# Shaping a helical minibinder against a Mesorhizobium DUF3601 protein

The starting design is a 72-residue minibinder that lays its second and third helices, and the loop connecting them, against a DUF3601 domain-containing protein from an unclassified Mesorhizobium.

Target sequence: MRIRNSGLKKVYDVYAIAVHTREDWVFKDRVIFYIAEEGQVGLSVEKLSEVEIIDNEIGQDFRFQFMRDGSGFMILSGHFTDTDHLARLMDLDHQTLIAFEAARAMHASRKKR

Starting design: SRSSRERRALKRLEDFFENMGVSDPEKKRQAEQLIEEVADVVEDESQLSDALKEAILEQAVRHIMQELKEQQ

The binder's helices cover a hydrophobic patch formed by the target's Phe64, Phe66, Phe73 and Ile75, while the connecting loop reaches target Val31, Leu48 and Asn56. Every structure and outcome here comes from computation, with no assay behind it. Swaps are always in the binder, and each round is made from, and compared with, the best design so far.

## The helices at the target's phenylalanines

Round 1, H63F, replaces a histidine that touches target Phe64 and Phe66 and hydrogen-bonds to the Phe64 backbone. Predicted binding is reduced. The new ring keeps both neighbors but cannot form that bond, and binder Val38 slips off Phe66; either loss may matter.

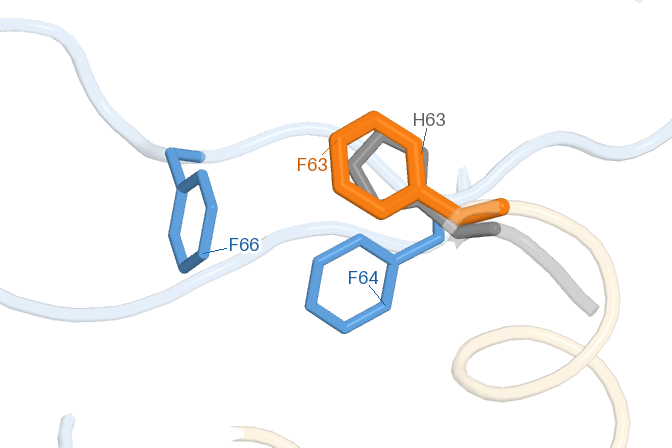
H63F beside target Phe64 and Phe66, with the old side chain gray, the new one orange and target residues blue. Here and below, any dashes link polar atoms that lie close in one sampled model; the discussion ignores those that don't recur across predictions.

Round 2 is V41L+L52I+A60S. Val41 rests on target Thr21, Leu52 on Met1 and Ile58, and Ala60 on Phe64. The variant scores far below the start. It has no reliable modelled placement, so contacts cannot show which swap is responsible.

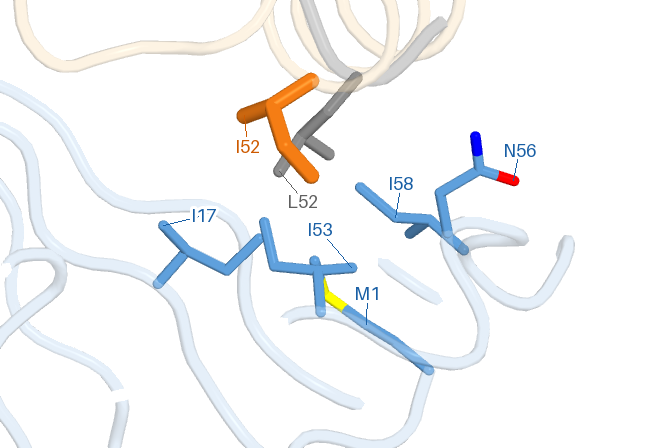
L52I near target Met1, Ile53 and Ile58.

Round 3, H63L, returns to the histidine beside target Phe64 and Phe66. This design is expected to be a much weaker binder. Leucine touches only Phe64, and although binder Arg62 gains a hydrogen bond to the target's Gln60 backbone, that apparently cannot compensate. Since leucine fares worse than phenylalanine, a ring may suit this aromatic site.

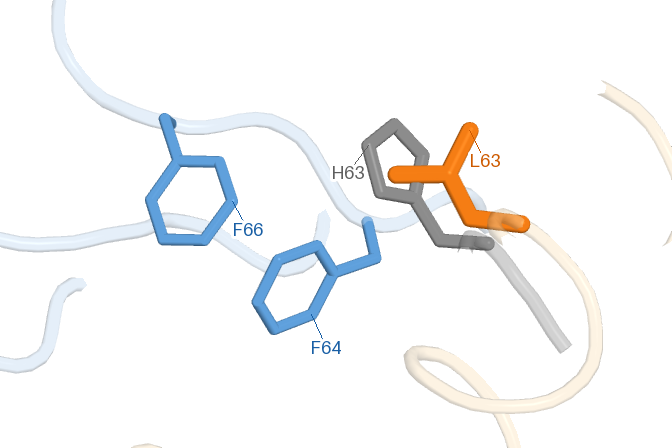
H63L beside target Phe64 and Phe66.

Round 4, V38L+V41I+V42L, enlarges three valines: Val38 against target Phe64, Phe66 and Phe73, Val41 against Thr21, and Val42 grazing Phe73. The combination underperforms in silico. Ile41 keeps Thr21, but Leu38 misses Phe66 and Leu42 finds no lasting partner. Extra bulk seems to fit this face of helix 2 less well, though no swap is isolated.

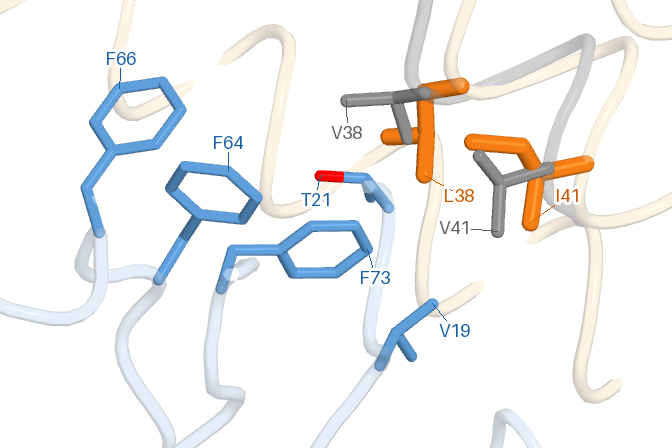
V38L+V41I facing target Thr21, Phe64, Phe66 and Phe73.

## The connecting loop and its flanking helices

Round 5, L48V, shortens a loop residue that touches the target's own Leu48. Predicted binding falls sharply. Valine keeps that contact and binder Gln59 gains target Ile58, but binder Leu52 loses Ile58 and Val38 loses Phe66. A smaller side chain here may change how both helices sit.

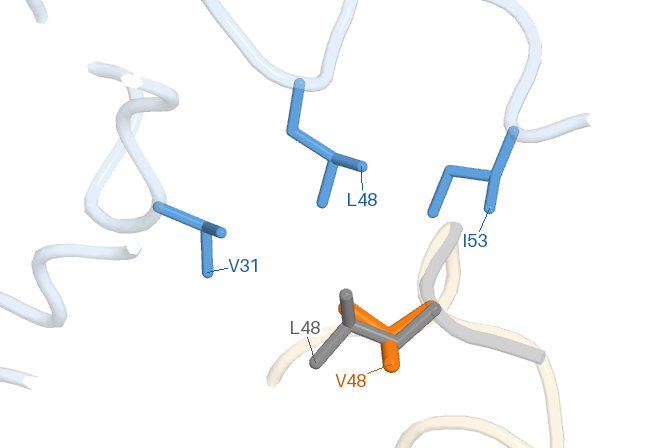
L48V among target Val31, Leu48 and Ile53.

Round 6, Q59W, changes a helix 3 glutamine lying against target Ile75. The swap is computed to be strongly unfavorable. The complex can no longer be modelled with confidence; perhaps the large indole has too little room.

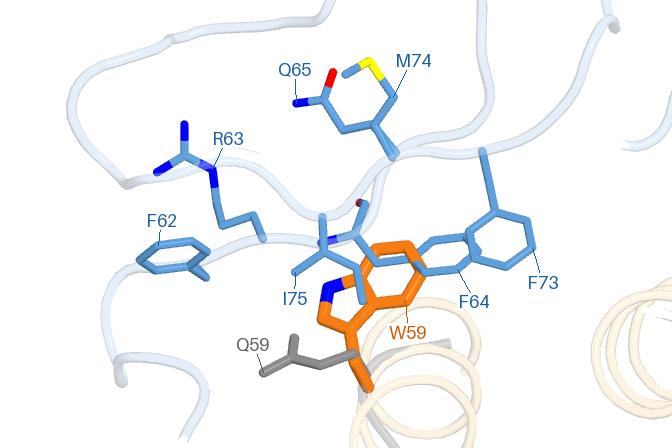
Q59W, laid onto the earlier design's pose, near target Phe62, Phe64 and Ile75.

Round 7 is V41L+Q47D+L52E. Val41 touches target Thr21, Gln47 touches target Leu48 and Ser49, and Leu52 touches Met1 and Ile58. The variant underperforms badly in silico, and its position on the target becomes uncertain. Placing carboxylates against nonpolar side chains is a plausible cost, but V41L could also contribute.

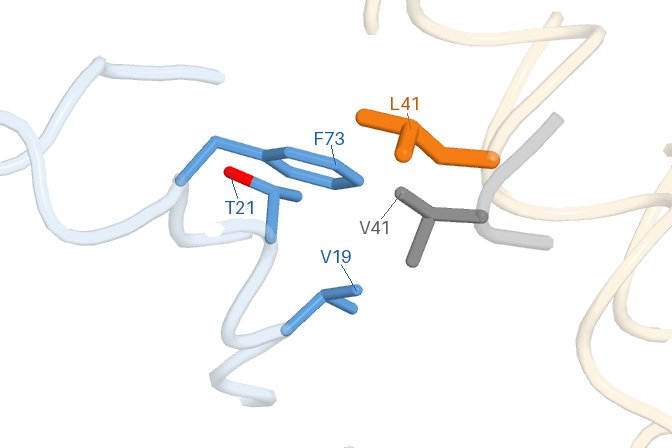
V41L near target Val19, Thr21 and Phe73.

Round 8 is R8E+L48F+H63F. Arg8, in helix 1, has no lasting target contact, binder Leu48 touches target Leu48, and His63 sits against Phe64 and Phe66, bonded to the Phe64 backbone. This design scores above the start and becomes the best design so far, with all three swaps carried forward.

Phe48 now lies on target Val31 and Ile53, Phe63 adds Gln65, and Glu8 stays clear of the target. Binder Gln47 gains hydrogen bonds to the backbone of target Val51 and Ile53, while Leu52 leaves Met1. H63F alone was unfavorable, so context matters. A better-seated loop is a reasonable explanation, but no variant tests L48F or R8E separately.

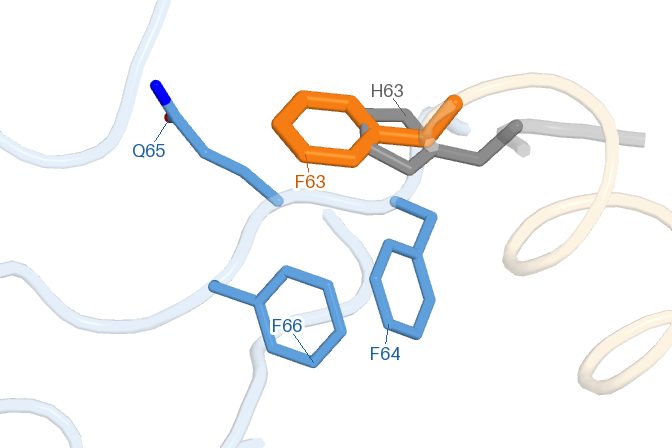
H63F beside target Phe64, Gln65 and Phe66.

Round 9, L34F, puts a ring in place of a leucine that touches target Phe66. The result scores far below the best design so far. Phe34 reaches both Phe64 and Phe66, yet binder Val38 loses Phe66 and Gln47 loses its bonds to target Val51 and Ile53. The ring may shift the whole binder, trading distant contacts for a local one.

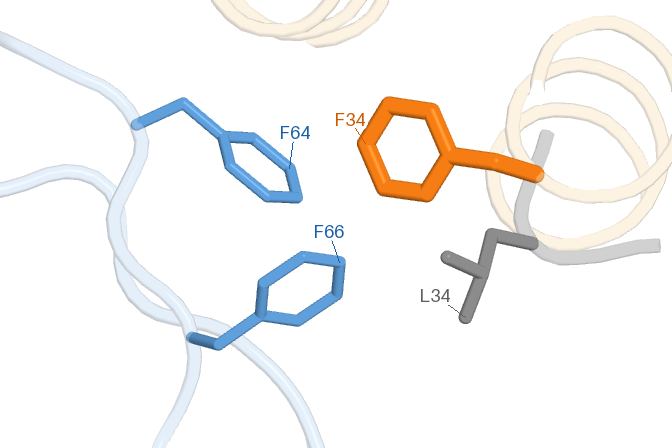
L34F beside target Phe64 and Phe66.

Round 10 is E37V+V38R+E45Y. Glu37 only brushes target Thr21, Val38 sits among Phe64, Phe66 and Phe73, and Glu45 touches Val31. Predicted binding is greatly reduced, and no dependable binding mode emerges. Burying arginine's charge in the phenylalanine patch is a likely problem, though the swaps cannot be separated.

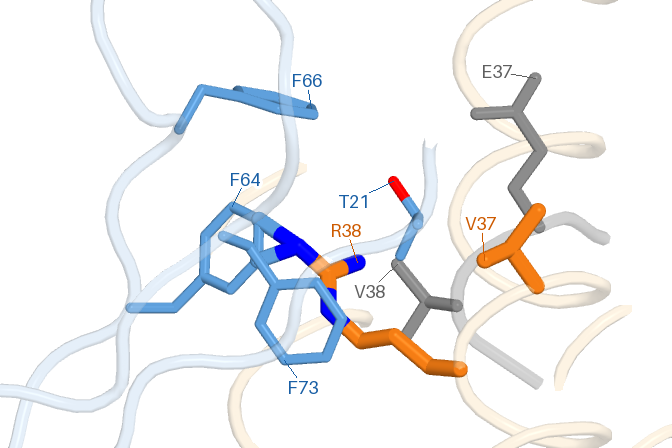
V38R+E37V near target Thr21, Phe64, Phe66 and Phe73.

## Helix 3 and the edges of the interface

Round 11, A55R, lengthens a residue whose methyl group touches target Ile58. The variant outperforms the best design so far in silico and takes its place. Arg55 keeps the Ile58 contact and hydrogen-bonds to the backbone of target Ile58, Gly59 and Gln60. Binder Val41 also gains target Arg30, while Val38 loses Phe64. The likely benefit is that a loop's exposed carbonyls make good partners for arginine's guanidinium group.

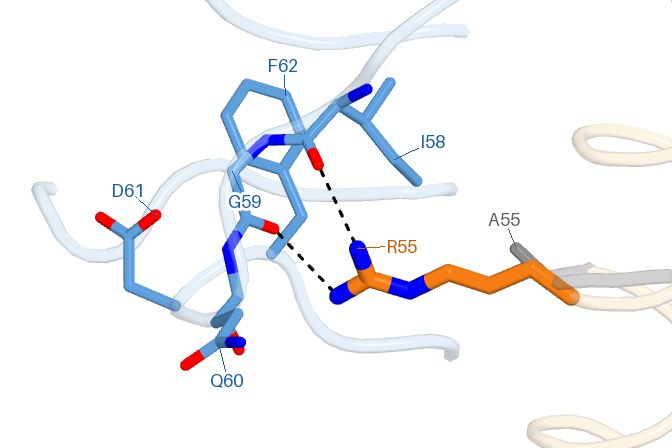
A55R beside the target loop from Ile58 to Phe62.

Round 12 is V41K+S49Q+I64V. Val41 now touches target Val19, Thr21 and Arg30, Ser49 hydrogen-bonds through its backbone to Asn56, and Ile64 touches Phe66. Together the swaps are computed to be highly unfavorable. Gln49 still bonds to Asn56, but Lys41 keeps only Thr21 and Val64 falls short of the target. Binder Val42 loses Phe73, and Gln47 its bonds to Val51 and Ile53. Thinner packing on both helices may have loosened the fit.

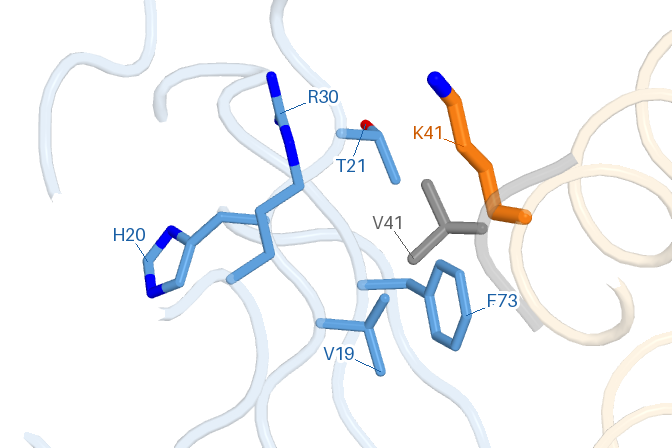
V41K near target Val19, Thr21 and Arg30.

Round 13, I64M, changes only the isoleucine against target Phe66. The design is expected to be a weaker binder. Methionine keeps that contact, while binder Gln59 loses a hydrogen bond to the target's Phe62 backbone. A flexible chain may pack less firmly than isoleucine, but the contacts do not settle the cause.

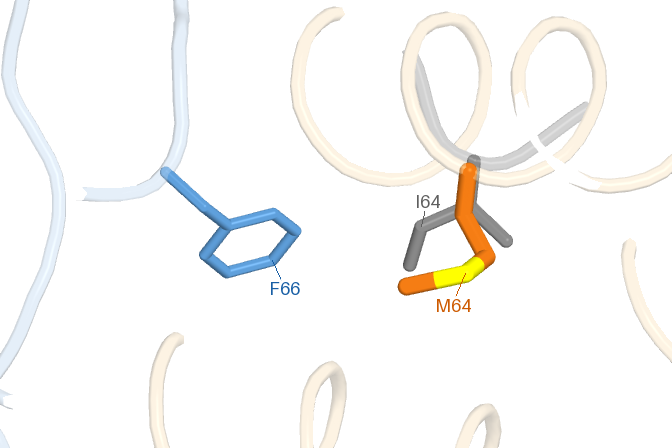
I64M beside target Phe66.

Round 14, D24N, removes a charge from a binder loop residue with no lasting target contact. Predicted binding is essentially unchanged, and the swap is not kept. Asn24 also stays off the target, which probably explains the indifference.

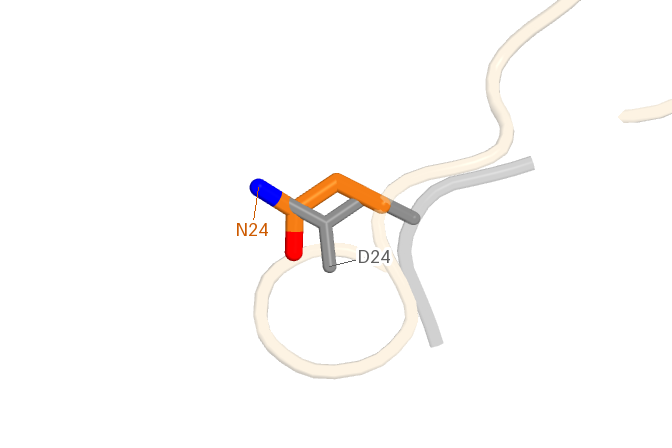
D24N, with no target residue close enough to draw.

Round 15 is V41K+R55K+A60L. Val41 touches target Val19, Thr21 and Arg30, Arg55 bonds to the backbone from Ile58 to Gln60, and Ala60 touches Phe64. The variant scores below the best design so far. Lys41 forms a salt bridge with target Glu23 and Leu60 adds Phe66. However, Lys41 gives up Val19 and Arg30, Lys55 touches Ile58 without the backbone bonds, and binder Gln47 loses its bonds to Val51 and Ile53. These losses appear to outweigh the gains, with no single swap clearly responsible.

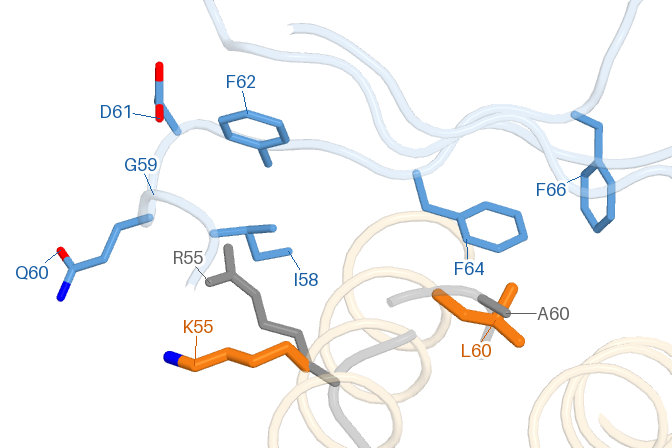
R55K+A60L near target Ile58, Gln60, Phe64 and Phe66.

## Around the ends of the connecting loop

Round 16, L52W, enlarges the leucine resting on target Ile58. The variant scores about level with the best design so far and is not kept. Trp52 adds target Met1, and binder Phe48 gains Met1 and Phe33, while Gln59 loses its bond to the Phe62 backbone. The site seems to have room for bulk without rewarding it.

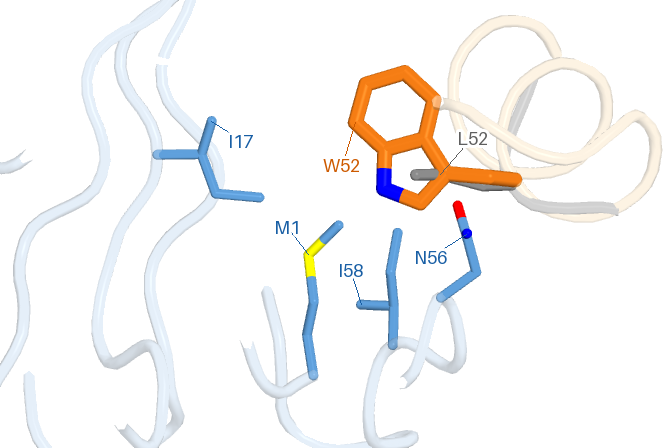
L52W near target Met1, Ile17 and Ile58.

Round 17, V42I, extends a valine that touches target Phe73. The swap is computed to be neutral, so valine stays. Isoleucine makes the same contact, and its extra carbon apparently adds little.

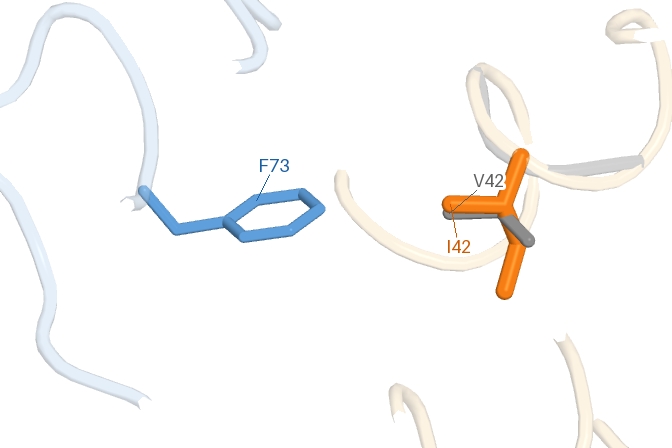
V42I beside target Phe73.

Round 18, E45D, shortens a loop glutamate lying against target Val31 and Leu48. Predicted binding drops steeply. Asp45 reaches only Leu48, and binder Val42 loses Phe73. Because the charge is the same, glutamate's longer reach is probably what counts.

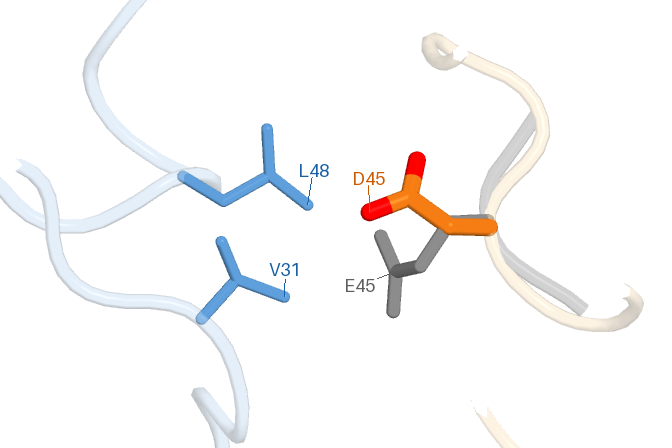
E45D beside target Val31 and Leu48.

## What this target wants

The best design overall comes from round 11 and carries R8E+L48F+A55R+H63F. It scores far above the start, with a confidently predicted interface.

Final design: SRSSREREALKRLEDFFENMGVSDPEKKRQAEQLIEEVADVVEDESQFSDALKERILEQAVRFIMQELKEQQ

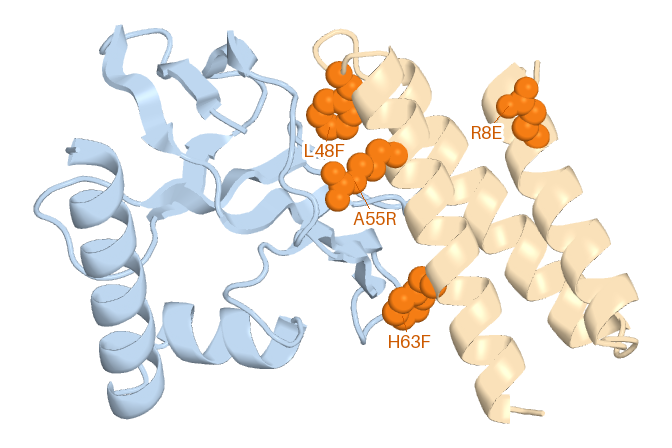
The final complex, with the target pale blue, the binder pale orange and side chains that differ from the start as orange spheres.

The predictions favor nonpolar cover for target Phe64, Phe66, Phe73 and Ile75, supplied by binder Leu34, Val38, Val42, Ile56, Ala60, Phe63 and Ile64. Position 42 also accepts isoleucine, and Phe63 is supported only alongside Phe48 and Glu8. Nearby, Val41 meets target Val19, Thr21 and Arg30, and leucine or tryptophan at 52 covers Ile58.

In the connecting loop, the predictions favor glutamate's length at 45, with Phe48 against target Val31 and Ile53. They also favor polar side chains that reach the target's backbone: Gln47 to Val51 and Ile53, Gln59 to Phe62 and Phe64, and above all Arg55 to the loop from Ile58 to Gln60, the only gain traced to a single swap.

They disfavor large rings at 34 and 59, shorter side chains at 45 and 48, leucine at 63 and methionine at 64. Charges at 38, 41 or 52 appear only in unfavorable combinations, so they call for caution. Added contacts help little in these models when existing packing and backbone hydrogen bonds are lost in exchange.